Interviewer: The target is adenylylsulfate kinase: MIVVICGPPGAGKTSIATRLRQALVLEYPTHTISLFHSDDYSRRTYERLYEEVRETGCDEIAIVDGTFYRRRWQTRFRSLSDVRVRFVYVTASLETCLARNRARAEADRIDEQGVHVVYREFSEPAADVRIDTDECSVSEAVERVVAAVRTWM

The starting minibinder is: MDAEEAKKIAEELLKILKRKAKENPEYKEVLEEIEEKAKKYGFSPEQALYLAFILTQELAELTDDPEIENIPGTKELNKRLRR

The two are predicted to dock like this:
Amino acid sequence: MIVVICGPPGAGKTSIATRLRQALVLEYPTHTISLFHSDDYSRRTYERLYEEVRETGCDEIAIVDGTFYRRRWQTRFRSLSDVRVRFVYVTASLETCLARNRARAEADRIDEQGVHVVYREFSEPAADVRIDTDECSVSEAVERVVAAVRTWM
Amino acid sequence: MDAEEAKKIAEELLKILKRKAKENPEYKEVLEEIEEKAKKYGFSPEQALYLAFILTQELAELTDDPEIENIPGTKELNKRLRR
């Protein structure tokens, strides 16, 4: 199974994805649980993420952490026929995304004009789960996603 | 990379995009999309440059255009936008 954690920069995707991996390792001890971050790539990011996970087997759960702000990236992953793909949309207000970005270490901080542009360019996915981190904690978000994974398994 | 370095990279991309748009309809469509969206969302000139970078990089990836993909600093700017 592939679980895509998507949404605008600063919405809380990486925190949710990291803790989701930890929870799924405990719940599914016979599965291989992998986590891939778009932030680990500098070029052709979504092509490389696709190649990492396209052959995910039935005894595997691959978690993919990336904005997926372009519809064509979302569609490409959904077109995989041999593996189940599920989308978790993590969002927050633009103000929250900017504030969280400012709180990051300088090396990890995005230029604020870039945050504005990516937020506006975001194509809302047809998501299986929607999380608004203005309205819930990371812990609550992880619990909701784990519950959803149980229904998808 | 600071904001001024990022703007210079995006300005270089925009120059290349404008030149390519004279002969290639796909690049012309991207240039028109930048202008339309910048007006629609009320983007500042700096925000419009970031939009130009994002859309031009996406087109270059789809068409395997090394002139655009290999502009110095584009890898670092892509990473900082956390796409």

Designer: Every structure and binding outcome here is predicted, not measured.

Interviewer: Is any binding penalty predicted from the binder mutations E61L+K75Y+R83K?

Designer: Yes, a penalty, so the start remains our template. Glu61 rests against target Arg44, Lys75 against Ser42, and Arg83 grazes Ser38 and Thr67. The candidate has no reliable placement, leaving the cause unclear.

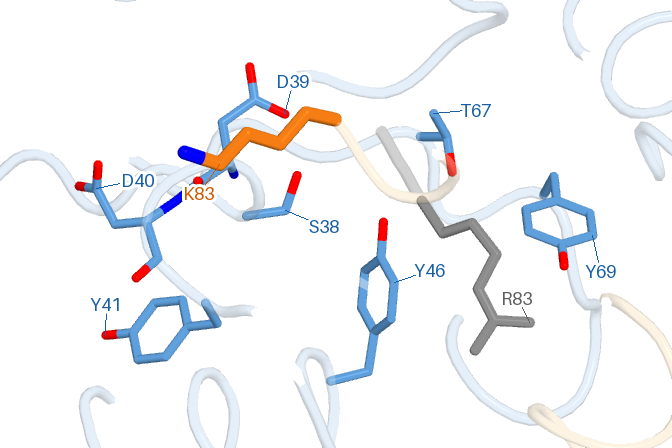
R83K overlaid on the earlier pose near target Ser38 and Thr67, with the old side chain gray, the new orange and target residues blue. These views use one predicted model apiece and draw its polar contacts as dashes; the discussion ignores those that don't recur across predictions.

Interviewer: Predict which way A3S+E33Q+E61D+R82K shifts affinity.

Designer: Upward; affinity likely rises, making this the template. Asp61 keeps the contact with target Arg44, adding a hydrogen bond to its backbone and a salt bridge to Arg43. Lys82 pairs with target Asp39, where arginine only brushed Thr67. Gln33 removes a negative charge near target Glu121, while Ser3 makes no lasting contact. Better charge matching may explain the gain.

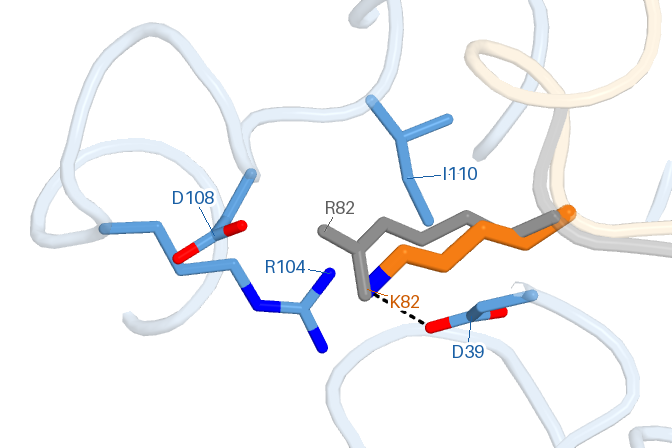
R82K with target Asp39, Arg104, Asp108 and Ile110.

Interviewer: For S3N+N78S+R80Y, how does modelled binding change?

Designer: It deteriorates sharply, with no dependable pose. Ser3 is off the interface, but the template's Asn78 hydrogen-bonds to the target's Ser42 backbone, and Arg80 forms a salt bridge with Asp111. Tyrosine cannot supply that charge, which may contribute.

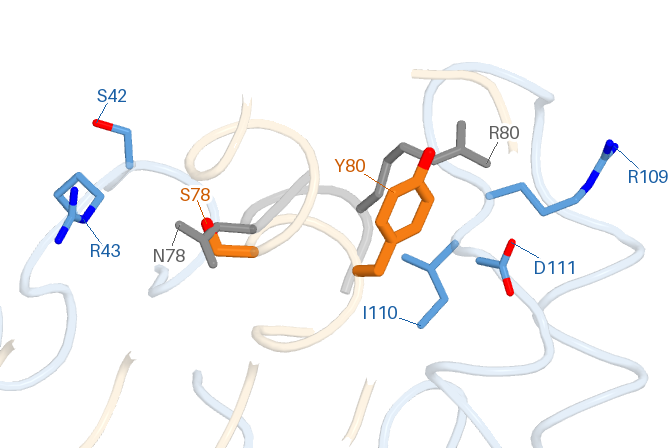
R80Y and N78S near target Ser42 and Asp111.

Interviewer: Any expected penalty from L51V+L81A+K82E?

Designer: Yes, a large one, and the placement is uncertain. Leu51 lies against target Val117 and Glu121, while Leu81 skims Ile110. Both shrink, and Glu82 reverses the charge that paired with target Asp39. Any of these could matter.

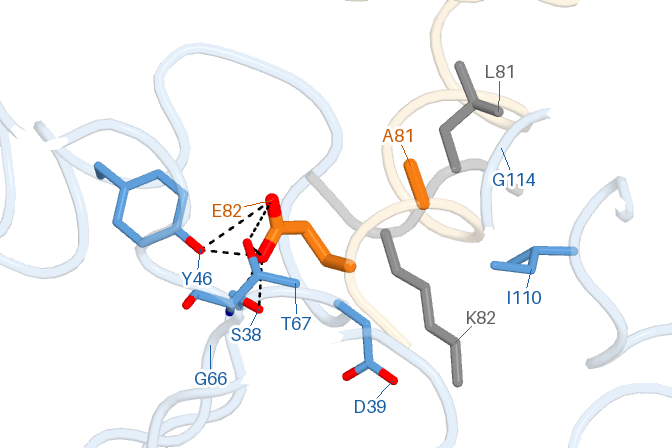
K82E and L81A near target Asp39 and Ile110.

Interviewer: Which way does P66E move affinity?

Designer: Upward in the prediction, and it becomes the template. Neither proline nor glutamate holds a target contact in this comparison, so there is no direct explanation. Elsewhere, binder Gln47 gains a hydrogen bond to target His116, and Lys82 meets Asp108.

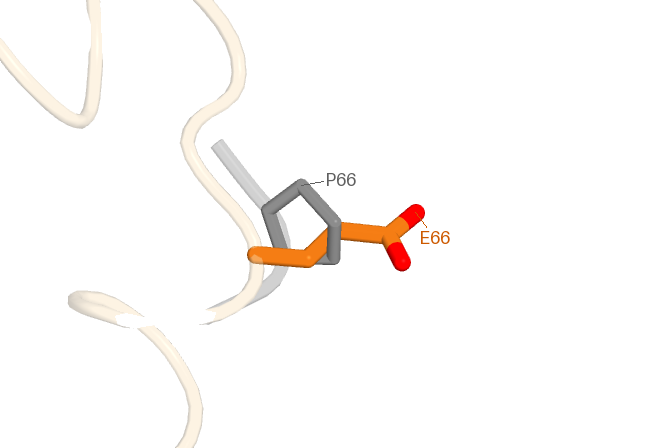
P66E, with no target residue close enough to draw.

Interviewer: What happens to binding with E46Q+L62R+E69R?

Designer: Predicted binding improves, and we keep all three. Gln46 still rests against target Gln113. Arg62 brings a like charge near target Arg72, and Arg69 trades a salt bridge with Arg44 for a backbone hydrogen bond to Arg43. Those charges don't explain a gain, though binder Tyr41 picks up a hydrogen bond to target Glu121.

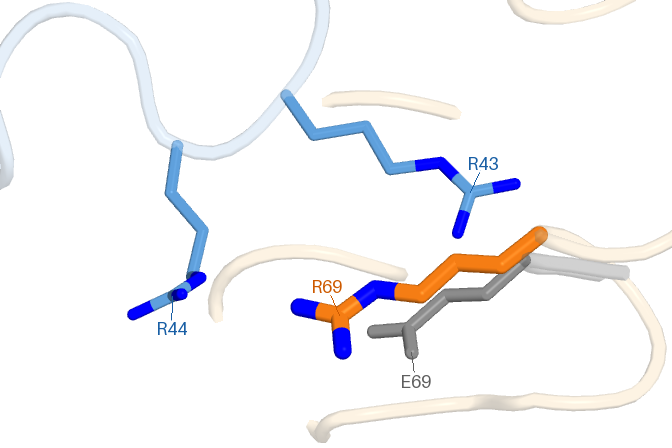
E69R beside target Arg43 and Arg44.

Interviewer: Does Q47Y+R69E+L77R carry a predicted penalty?

Designer: Yes, a heavy one, with no trustworthy pose. The template's Gln47 hydrogen-bonds to target Gln113 and touches His116, where tyrosine may be too bulky. Glu69 restores an earlier residue beside target Arg43, and Leu77 only grazed Asp111. I can't separate their effects.

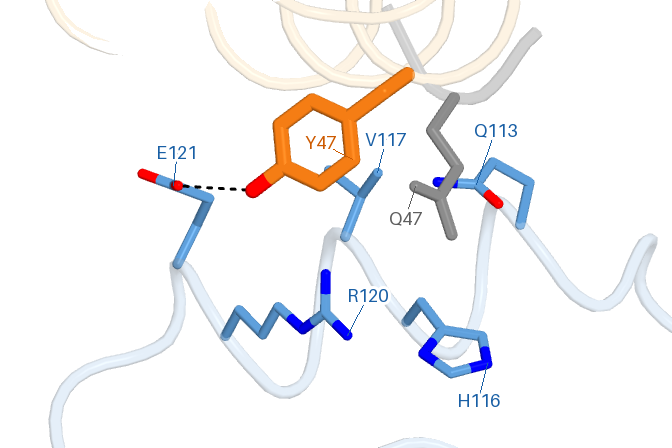
Q47Y near target Gln113 and His116.

Interviewer: Predict the direction for Y41F+F43Q+L77V.

Designer: Downward; affinity likely drops a long way. Phe41 still touches target Arg120 but lacks the hydroxyl that bonded to Glu121. Gln43 gives up the ring's contacts with target Val117 and Arg120, and Val77 loses a faint touch on Asp111. Both aromatic changes plausibly weaken the hold on this helix.

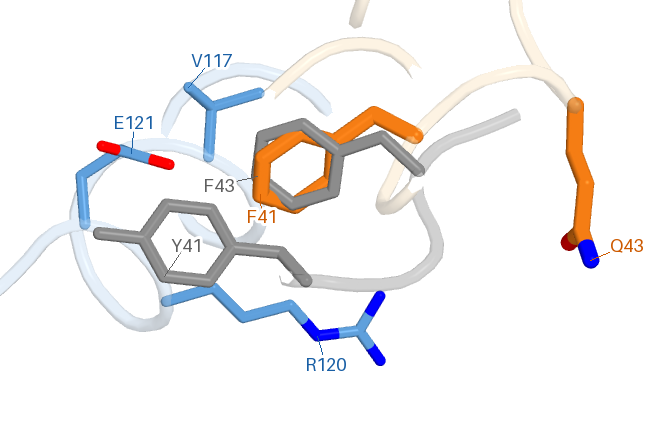
Y41F and F43Q by target Val117, Arg120 and Glu121, with the old binder overlaid on the new pose.

Interviewer: For R80L, which way does modelled binding go?

Designer: Steeply downward. Leucine still touches target Asp111, but arginine's salt bridge and the hydrogen bond between their backbones are gone. Since this mutation stands alone, it suggests that nonpolar contact cannot replace arginine's pairing with the carboxylate.

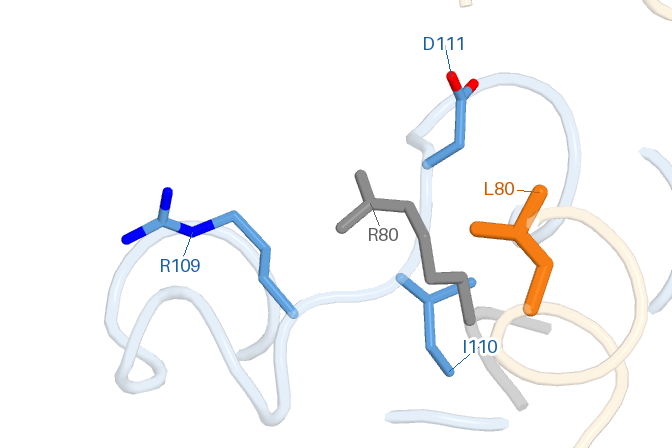
R80L with target Arg109, Ile110 and Asp111.

Interviewer: Is a penalty expected from F43Y+R80Q+K82R?

Designer: Yes, a severe one. Tyr43 gains a hydrogen bond to target Glu121 but leaves Val117. Gln80 loses the Asp111 salt bridge, and Arg82 abandons target Asp108 for Ser38 and Thr45. The new hydrogen bonds apparently don't repay the lost charge pairs.

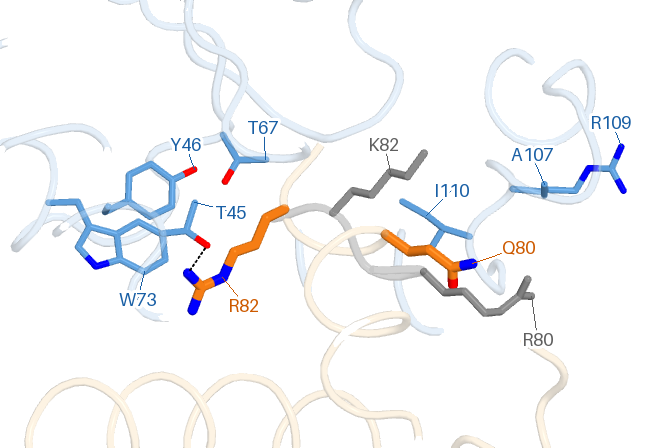
K82R and R80Q near target Thr45, Arg109 and Ile110.

Interviewer: Where does E58N+R80K+R83Q send affinity?

Designer: Likely far downward. Asn58 loses glutamate's salt bridges to target Arg70 and Arg72. Lys80 stays positive yet only grazes target Asp111, so charge alone may not suffice. Gln83 hydrogen-bonds to target Tyr69 but gives up backbone bonds to Tyr46 and Thr67.

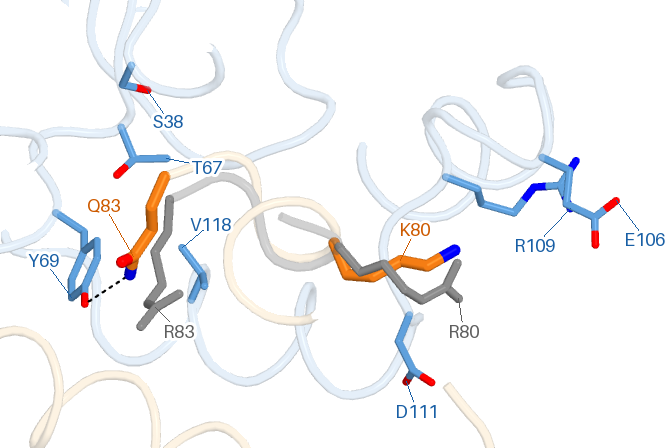
R83Q and R80K near target Thr67, Tyr69 and Asp111.

Interviewer: How does binding respond to Y50K+N70E+R80Q+R83Q?

Designer: It is predicted to deteriorate greatly, without a credible placement. Both template residues that bond to target Asp111, Tyr50 and Arg80, are replaced, which may be costly. So are Arg83, which lies against target Tyr69 and Val118, and Asn70, which hardly reaches Arg43.

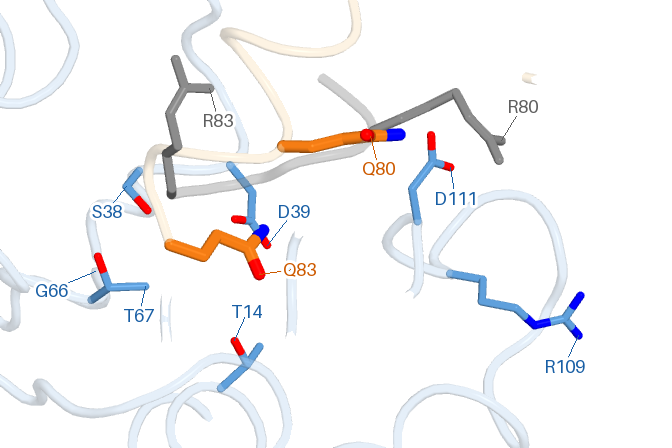
R83Q and R80Q overlaid on the earlier pose near target Thr67 and Asp111.

Interviewer: Any predicted penalty from L13Q+R69Y+K75E?

Designer: None; it's a bonus, and this becomes the template. Binder Tyr69 keeps the contact with target Arg43 without arginine's like charge. Glu75 settles against target Ser42, which lysine only brushed, and Gln13 is off the interface. Less positive charge near target Arg43 and Arg44 may help, though no mutation is isolated.

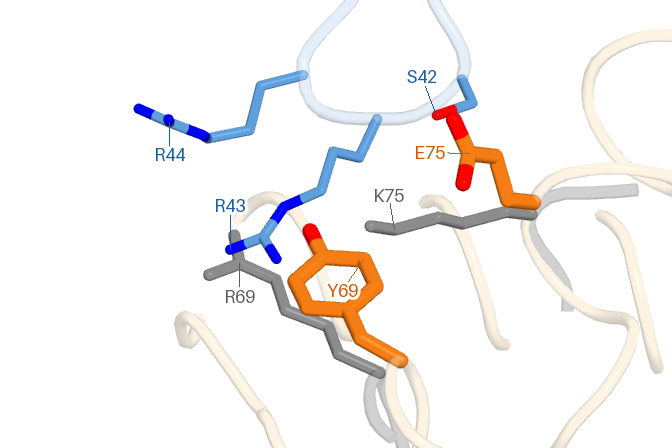
R69Y and K75E with target Ser42, Arg43 and Arg44.

Interviewer: Predict how L51K+K79E+L81M shifts affinity.

Designer: Downward; affinity likely plunges, and the pose moves. Unlike leucine, Lys51 forms a salt bridge with target Glu121, but it also puts positive charge near Arg70. Glu79 loses lysine's contact with target Ser42, and Met81 stays peripheral. An added salt bridge is no guarantee of gain.

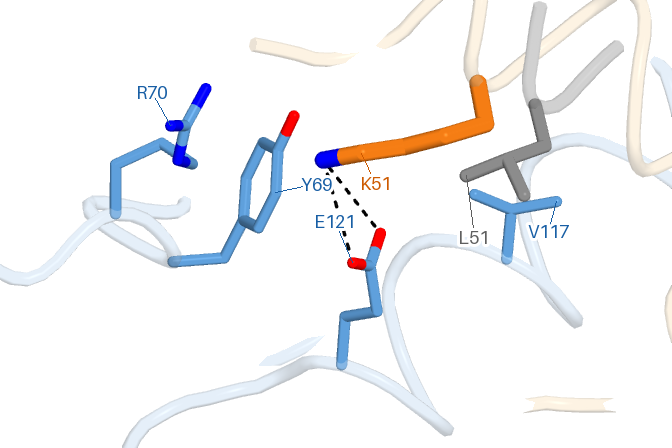
L51K among target Tyr69, Arg70, Val117 and Glu121.

Interviewer: For Y50W+L51S+E58M, what is the modelled change in binding?

Designer: Strongly downward. Trp50 preserves the hydrogen bond to target Asp111. Ser51 bonds to target Glu121 but loses leucine's contact with Val117. Met58 touches target Arg70 and Trp73 without glutamate's salt bridges. The losses at 51 and 58 seem the likelier causes.

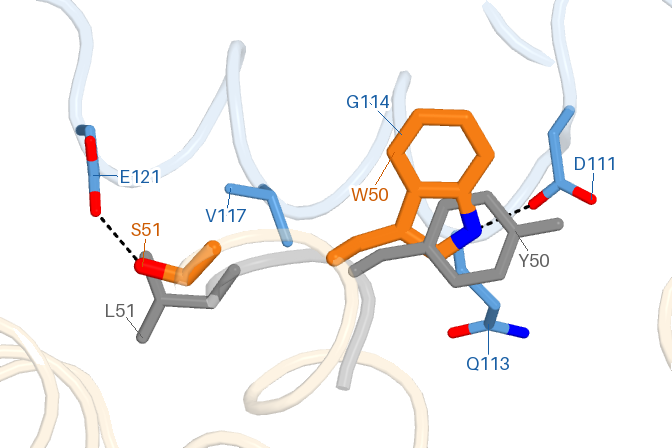
Y50W and L51S near target Asp111, Val117 and Glu121.

Interviewer: Is a penalty predicted for Q47L+E58T+Y69F+L81Y?

Designer: Yes, a large one, with no convincing pose. Leucine cannot make Gln47's hydrogen bonds to target Gln113 and His116, nor threonine Glu58's salt bridges. Binder Tyr69, beside target Arg43, also loses its hydroxyl, and the peripheral Leu81 grows bulkier. The blame may be shared.

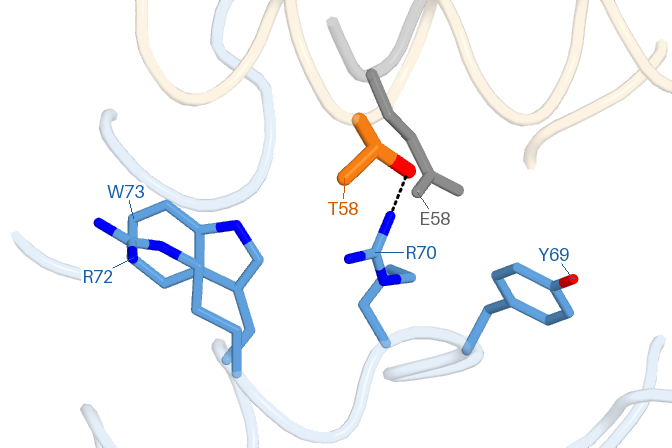
E58T near target Tyr69, Arg70, Arg72 and Trp73.

Interviewer: Which design comes out best overall?

Designer: The template combining A3S+E33Q+E61D+R82K, P66E, E46Q+L62R+E69R and L13Q+R69Y+K75E. It is predicted to bind far better than the start, with a confident interface: MDSEEAKKIAEEQLKILKRKAKENPEYKEVLEQIEEKAKKYGFSPQQALYLAFILTQELADRTDDEEIYNIPGTEELNKRLKR

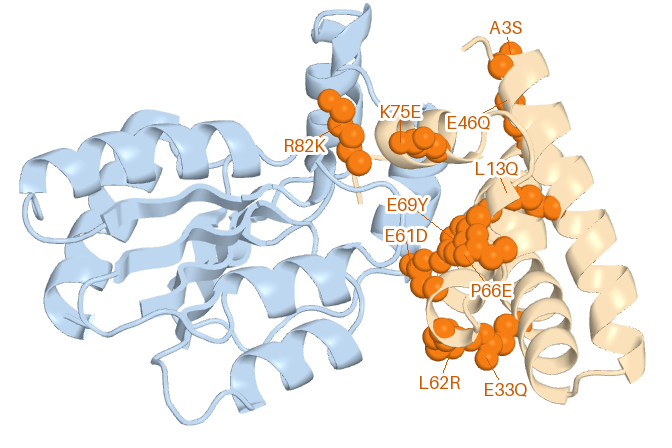
The final complex, target pale blue and binder pale orange, with side chains that differ from the start as orange spheres.

Interviewer: What does this target want from a binder?

Designer: The predictions favor matched charges around a nonpolar patch. Binder Arg80 pairs with target Asp111, the best-isolated requirement. Lys82 pairs with target Asp108, Lys37 with Glu121, and Glu58 with Arg70 and Arg72. Binder Phe43, Leu51 and Ile54 cover target Val117.

Hydrogen bonds run from binder Tyr41, Gln47 and Tyr50 to target Glu121, Gln113 and Asp111 respectively, while Arg83's backbone holds target Tyr46 and Thr67. Along the target loop from Ser42 to Arg44, the best design uses acidic or neutral polar residues: Asp61, Tyr69, Glu75, Asn78 and Glu66, which ends up paired with target Arg43.

The predictions argue against replacing Arg80 and, less cleanly because those mutations come in groups, against neutralizing Glu58, swapping out Gln47 or Lys82, or making Leu51 smaller or polar.